Side-chain changes in a nanobody against phosphocarrier protein NPr

This site on phosphocarrier protein NPr posed a mixed chemical problem. Leucine, phenylalanine and alanine side chains formed a nonpolar patch across a mostly helical surface, with lysines along one stretch and several acidic residues along another. A binder had to cover that patch without stripping water from charges it could not pair.

Target sequence: MTPEALDSPDETGPRRSATIANRRGLHARAAAKFVKLAATFDAQVIVGHRGTEVSGLSIMGLMMLAAAPGCCIDLRASGNQAEAVLDALCDLIDRKFDED

Starting nanobody: DVQLVESGGGLVQAGGSLRLSCAASGFTHGPLYMYWGRQAPGKGREWVSGIFVRSGRTAYASSVKGRFTISRDNAKNTLYLQMNNLKPEDTALYYCARLFWDGSRNDFFSYWGQGTQVTVSS

Predicted structure:
């Protein structure tokens, strides 16, 4: 439990849902590409799946979500480029991480 | 030879408007993302606005939101920045950039233009 934050859905923090569509899901190579893309933006990214949240800048974290094809993941961001990073990451997911 | 060539900069009074253009040539692949940045004297580069090629979604830095509008003309392979209600703090070298995936380096990479100077006097 984080005592410093209000537990409200923050109107200033954009969010997205995205469906994993590549055949191998959020495996090591896909997670690495996700992380490298996120790192090009001035923003923090949190990825959620089935009640677990991980940093969108952690390859190991992303792999531990075990998001298989057809799974929906939640993305939220903060920072100067929060909207841009979410747009970038959703586009990458929609392109099936350029691997299919 | 790839090129990004900015134009439309100049000297303008506070409250005025300018429209920047960025003409692209020589690219064999489309970018993921096209964007504008700026660099004021003695400061680092600051992202201003970007547009995603596939979705058309736009985003803006908080300092320019509501005053600047990014747009594109795909037929002319040109990116635009309409700047309204300009302020002295908008004075900077404005450059466009394109973000690509570089499979050989397994990393993302931006190409940058040379920039066009915008000077806003009070």

Numbering runs sequentially along each chain and follows no antibody scheme. Every structure and every gain or loss in binding here came from computation, with nothing measured at the bench.

In the starting design, which served as the first running best, the binder's CDR2 lay against target D87 and D91, CDR1 reached target F41, and CDR3 covered target K33, K36, L37 and T40.

Variant 1 combined R57H and F108I. Binder R57, in CDR2, had formed a salt bridge with target D87 close to target R16, while F108, in CDR3, had rested on target K33, K36, L37 and T40. With these changes applied, predicted binding fell sharply. No reliable pose emerged, so I could only infer that a mostly neutral histidine and a smaller, branched isoleucine replaced the charge and the ring poorly.

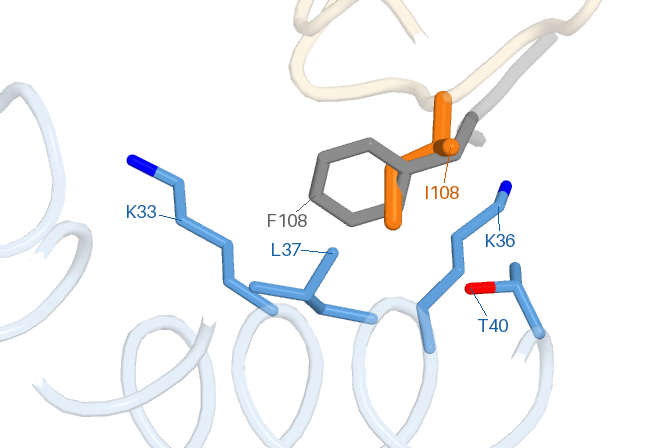
F108I beside target K33, K36, L37 and T40, with the old side chain gray, the new one orange and target residues blue. In every panel, a dashed line is a polar contact in that particular model; the text goes by what most predictions agree on, which may be fewer bonds.

Variant 2 paired R54S with F108L. Binder R54, in CDR2, had lain against target D91 and R95, pairing its charge with D91, and F108 had covered the patch around target L37. Of the two designs, the running best was the better predicted binder by far. The variant could not be placed with confidence, and either the lost charge or the lost ring may have been responsible.

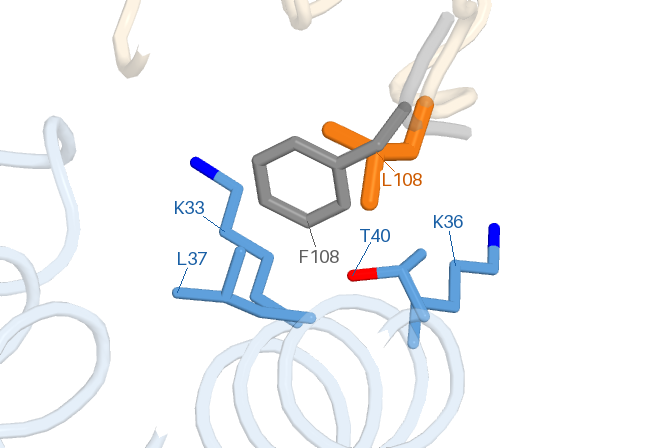
F108L with target K33, K36, L37 and T40.

Variant 3 made the changes L32V and S55T. Binder L32, in CDR1, had only grazed target R95, and S55, in CDR2, had no consistent partner. The prediction was that this pair strengthened binding greatly. V32 brushed target D91 and R95, and T55 settled against D91. Threonine's extra methyl may have improved packing, or the branched residues may have steadied their loops, but neither change was tested alone. Both were carried forward in the new running best.

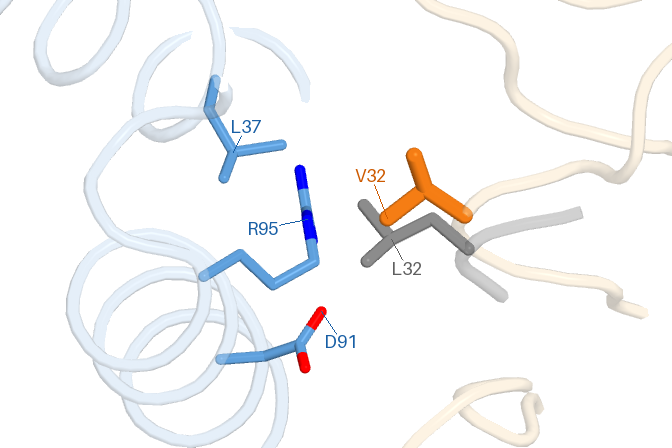
L32V with target L37, D91 and R95.

Variant 4 carried F52D and R54S. Binder F52, in CDR2, had covered target F41, A84, D87 and A88, and R54 by now bridged to both target D91 and D94. Once these changes went in, modelled binding dropped steeply. The binder took a different pose, with D52 just reaching target M60 and S54 making no stable contact. Adding an acid while removing a positive charge probably made CDR2 a poor match for the acidic helix.

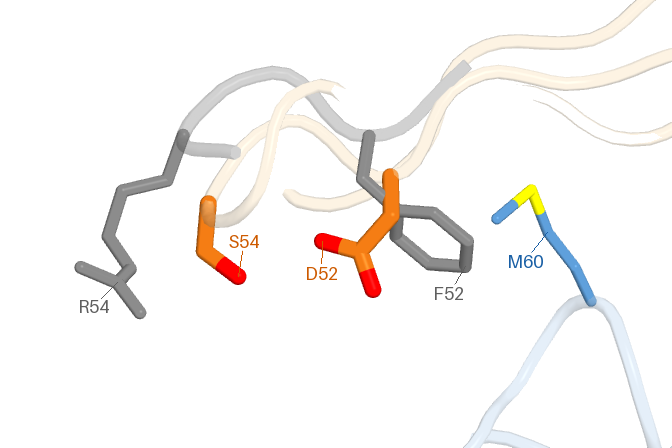
F52D and R54S near target M60, with the earlier binder superimposed on the variant's pose.

Variant 5 changed CDR3 with N106Y and F108L. Binder N106 had made a backbone hydrogen bond to target K36, and F108 had touched target K33, K36 and L37. The computed comparison strongly favored the running best. Y106 kept the backbone bond and added a hydrogen bond to target R29, and binder R105 gained a salt bridge to target D98. However, L108 missed target K33 and binder T55 left target D91. Those losses may have outweighed the gains, though the contacts did not explain so large a drop.

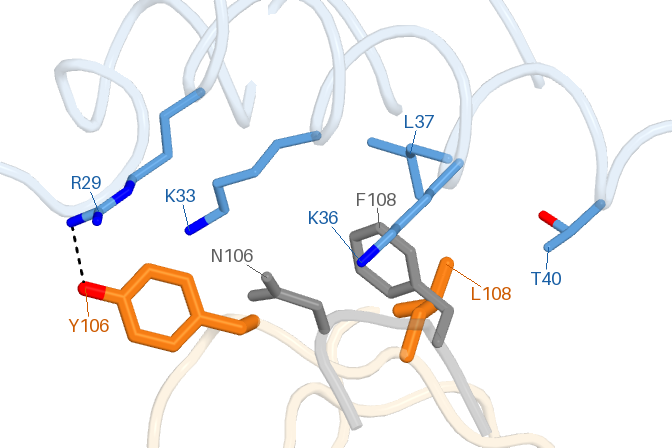
F108L and N106Y among target R29, K33, K36, L37 and T40.

Variant 6 introduced Y33K and R54L. Binder Y33, in CDR1, had leaned on target F41, and R54 had paired with target D91 and D94. These changes were predicted to weaken binding severely, and they left no dependable pose. A plausible reason was the double mismatch of a charge beside a nonpolar ring and a hydrocarbon beside carboxylates.

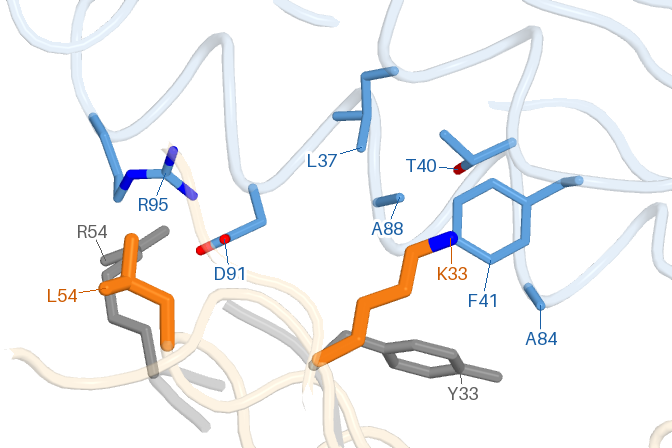
Y33K and R54L overlaid on the earlier pose, with target residues including F41, D91 and R95.

Variant 7 combined R57S, W101Y and F108Y. Binder R57 had paired with target D87, W101 in CDR3 had rested on target K33, and F108 had covered target K33, K36 and L37. With all three applied, predicted binding went down. Y108 kept the patch and reached target T40, and Y101 added a hydrogen bond to target R29, but S57 hardly met D87. The extra CDR3 contacts may not have repaid the lost salt bridge.

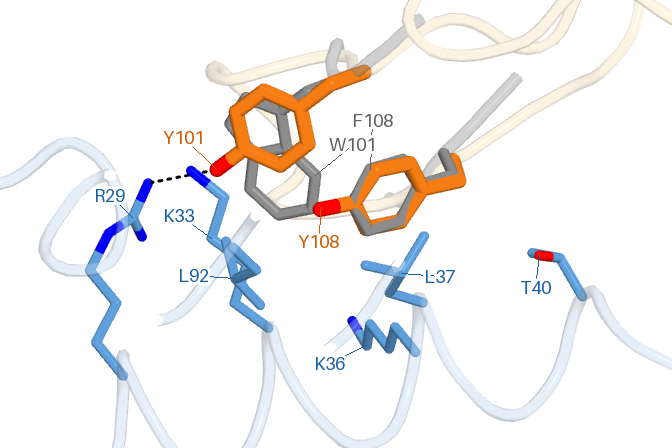
F108Y and W101Y with target R29, K33, K36, L37, T40 and L92.

Variant 8 carried F52I, R57S and W101Y. Binder F52 had spanned target F41, A84, D87 and A88, R57 had bridged to D87, and W101 had met target K33. Between this variant and the running best, the running best was expected to bind better. I52 touched target D87, A88 and D91, S57 hydrogen-bonded to D87, and Y101 stayed on K33. Reduced nonpolar coverage and the missing charge may have cost something in this combination.

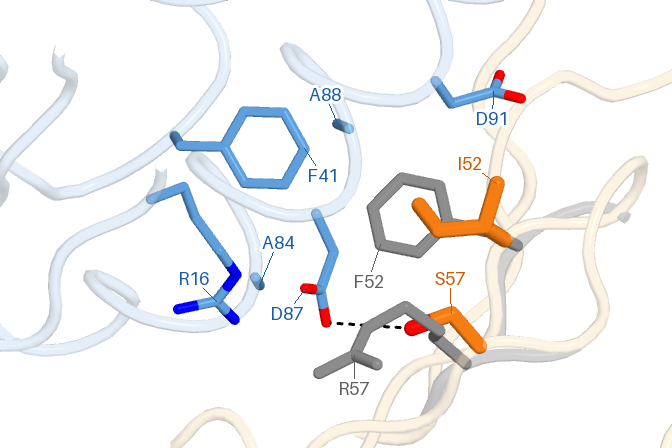
F52I and R57S with target R16, F41, A84, D87, A88 and D91.

Variant 9 paired T55S with R57S. Binder T55 had sat against target D91, and R57 against target D87. The calculation pointed to much weaker binding and gave no trustworthy pose. Trimming both side chains at once probably left CDR2 too little hold on the acidic helix.

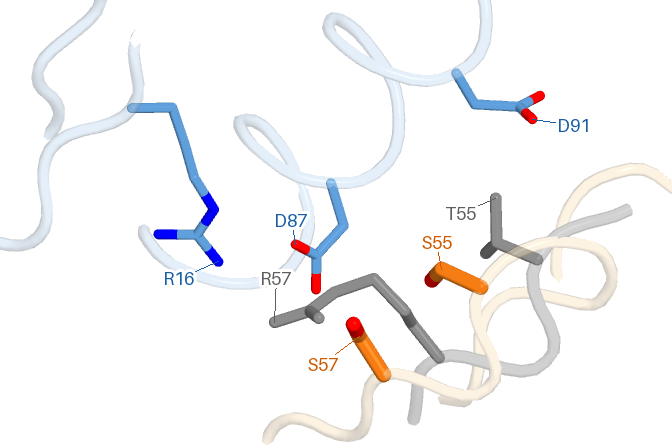
R57S and T55S beside target R16, D87 and D91.

Variant 10 made the changes V32F, F52N and R57F. Binder V32 had skimmed target D91 and R95, F52 had covered target F41 and the nearby alanines, and R57 had paired with target D87. With this set in place, computed binding fell a long way, and the binder's position was uncertain. Crowding at 32, a polar amide at 52 and an uncharged ring at 57 were all possible causes.

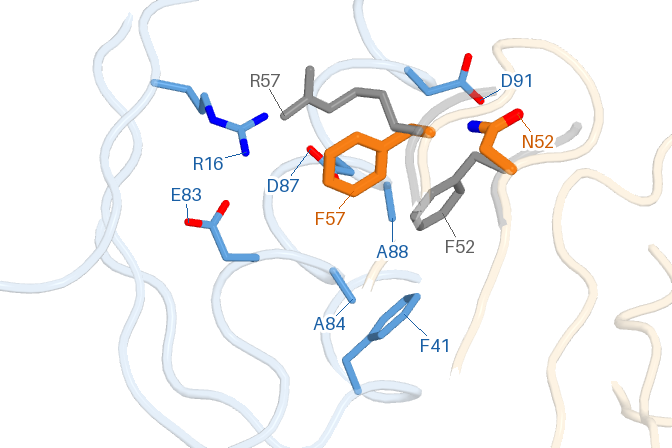
R57F and F52N overlaid on the earlier pose, with target residues including R16, F41, D87 and A88.

Variant 11 introduced Y33M and R54Y. Binder Y33 had contacted target F41, and R54 had bridged to target D91 and D94. Of the two designs, the running best had much the stronger predicted binding. M33 still met F41, although binder F52 lost it, and Y54 lay on target D94 and R95. I suspected the missing salt bridges, since tyrosine offered surface without charge, but Y33M could have contributed.

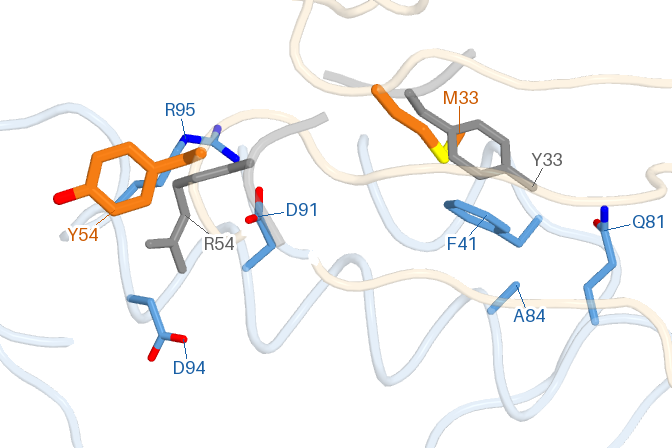
R54Y and Y33M with target F41, Q81, A84, D91, D94 and R95.

Variant 12 combined V32M and F108A. Binder V32 had lightly touched target D91 and R95, while F108 had lain across target K33, K36 and L37. The expected effect was a large loss of binding. No convincing pose was found, perhaps because alanine's methyl could not fill the space the ring had occupied. Methionine's part was unclear.

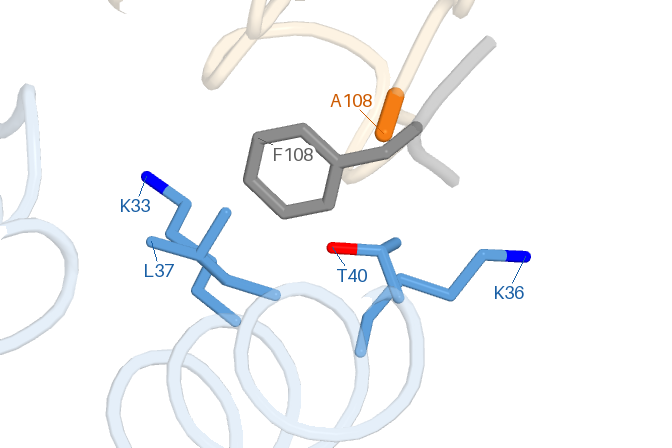
F108A with target K33, K36, L37 and T40.

Variant 13 carried F52Y and N106W. Binder F52 had fitted against target F41, A84, D87 and A88, and N106 had made its backbone bond to target K36. When both were enlarged, predicted binding dropped heavily. There was no firm pose to inspect, but a buried hydroxyl at 52 or a bulky indole at 106 may have been hard to accommodate.

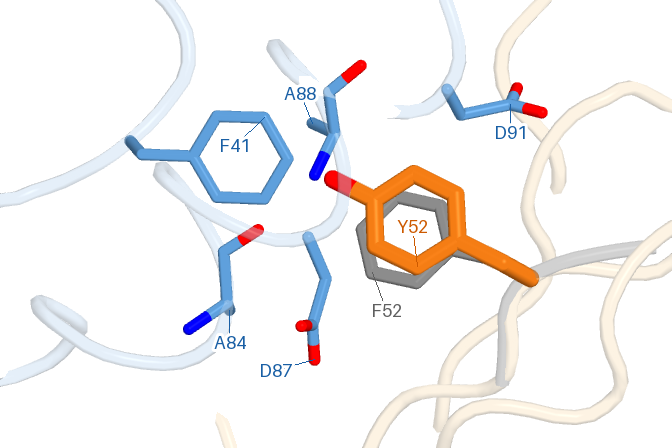
F52Y overlaid on the earlier pose, with target F41, A84, D87, A88 and D91.

Variant 14 brought together F52I, R57S and F108Y. Binder F52 had covered target F41, A84, D87 and A88, R57 had paired with D87, and F108 had met target K33, K36 and L37. Against the running best, the variant was the better predicted binder. I52 contacted target D87, A88 and D91, S57 stayed on D87, and Y108 kept the ring's partners. Binder R54 also gained packing against target D94, and W101 against target K36. All three changes had appeared in poorer variants alongside W101Y, so the benefit seemed to depend on the combination. This became the running best.

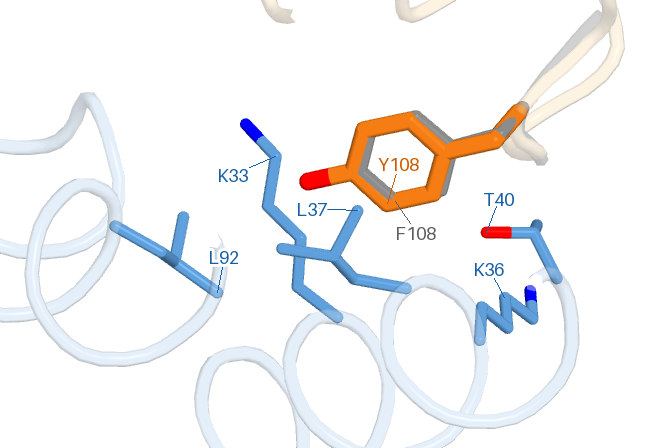
F108Y with target K33, K36, L37, T40 and L92.

Variant 15 changed CDR3 with D107W and Y108L. Binder D107 had just reached target K36, and Y108 had covered target K33, K36 and L37. The prediction was that the pair weakened binding. W107 found no lasting partner, and L108 kept only L37. Leucine probably lacked the breadth to lie along the lysines' hydrocarbon stems as fully as a ring did.

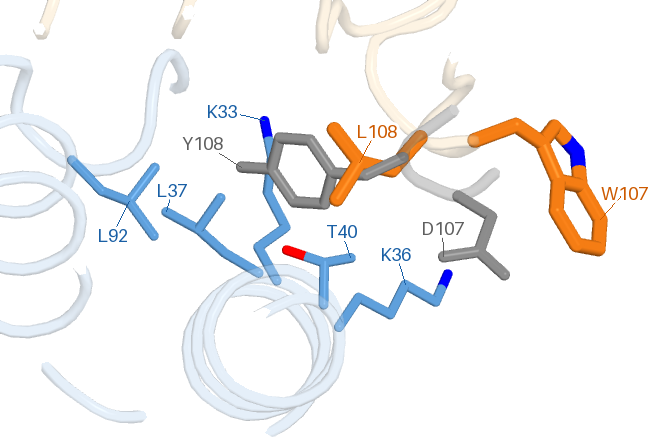
Y108L and D107W with target K33, K36, L37, T40 and L92.

Variant 16 paired I52V with S57R. Binder I52 had touched target D87, A88 and D91, and S57 had rested on D87. With these changes applied, modelled binding went up. V52 kept D87 and D91, and R57 restored the salt bridge to D87 despite the like charge of target R16 nearby. That bridge was a plausible contributor, though its effect could not be separated from valine's. Both changes were carried forward.

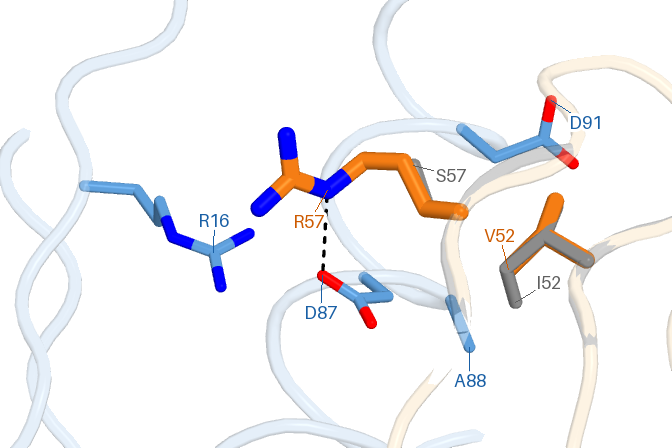
I52V and S57R beside target R16, D87, A88 and D91.

Variant 17 introduced T58S and W101Y. Binder T58, in CDR2, had grazed target D87, and W101 had leaned on target K33. Neither design was clearly the better predicted binder, so the running best stayed. Both new residues kept those contacts, while binder K65 gained a salt bridge to target E83 and binder T55 lost target D91. Those shifts may have roughly cancelled.

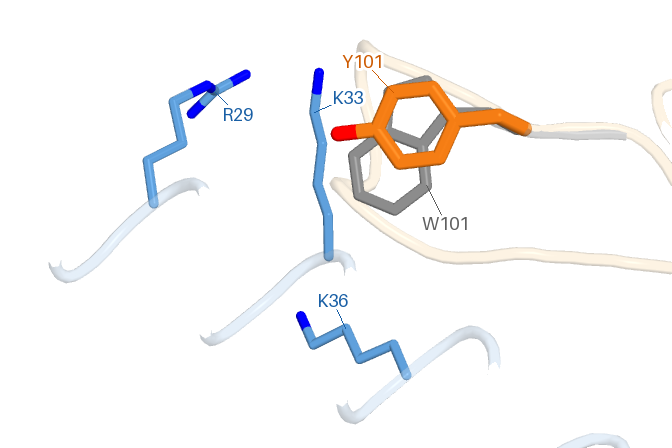
W101Y with target R29, K33 and K36.

Variant 18 combined T55Q and Y108G. Binder T55 had sat on target D91, and Y108 on target K36, L37 and T40. These changes were predicted to weaken binding greatly, and the complex had no well-defined pose. Glycine removed the ring and may have loosened CDR3, while glutamine may have been too long for position 55.

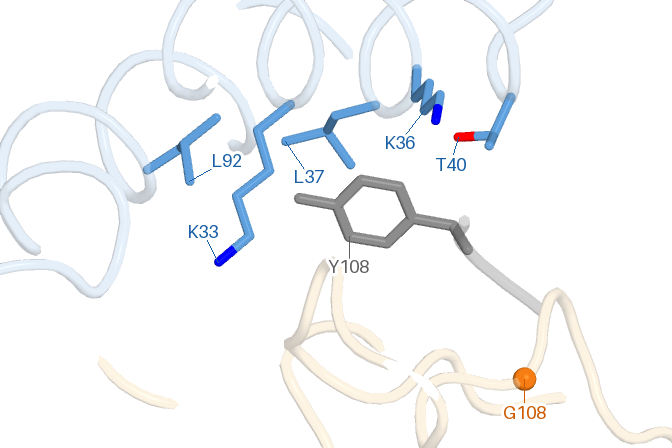
Y108G overlaid on the earlier pose, with target K33, K36, L37, T40 and L92.

The best design overall was variant 16, which differed from the start by L32V, F52V, S55T and F108Y. Its interface was modelled with confidence, and its predicted binding was far better than the starting design's.

Final sequence: DVQLVESGGGLVQAGGSLRLSCAASGFTHGPVYMYWGRQAPGKGREWVSGIVVRTGRTAYASSVKGRFTISRDNAKNTLYLQMNNLKPEDTALYYCARLFWDGSRNDYFSYWGQGTQVTVSS

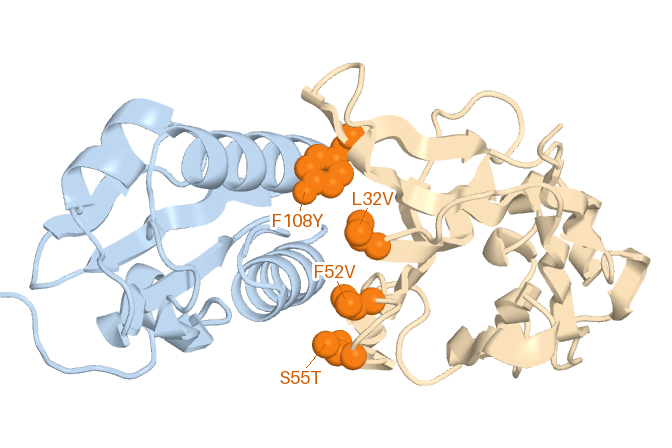
The whole final complex, with the target pale blue, the binder pale orange and side chains that differ from the start as orange spheres.

Along the acidic helix, the predictions favored positive charge: binder R54 facing target D91 and D94, and R57 facing target D87. Every variant that replaced R54 fared far worse, whereas serine at 57 worked in one combination. Nearby, they favored compact, branched side chains at binder 32, 52 and 55. Around target K36 and L37 they favored an aromatic ring at binder 108, supported by another at 101 against target K33 and by a backbone hydrogen bond between binder N106 and target K36. Binder Y33 and L99 covered target F41, and framework W47 and A59 met target A84.

The predictions disfavored designs with a small or aliphatic residue at binder 108, a polar group at 52, an uncharged residue at 54, or more bulk at 32, 106 or 107. Because changes always came in groups, these preferences were inferred from combinations, with the most consistent support for arginine at 54 and a ring at 108.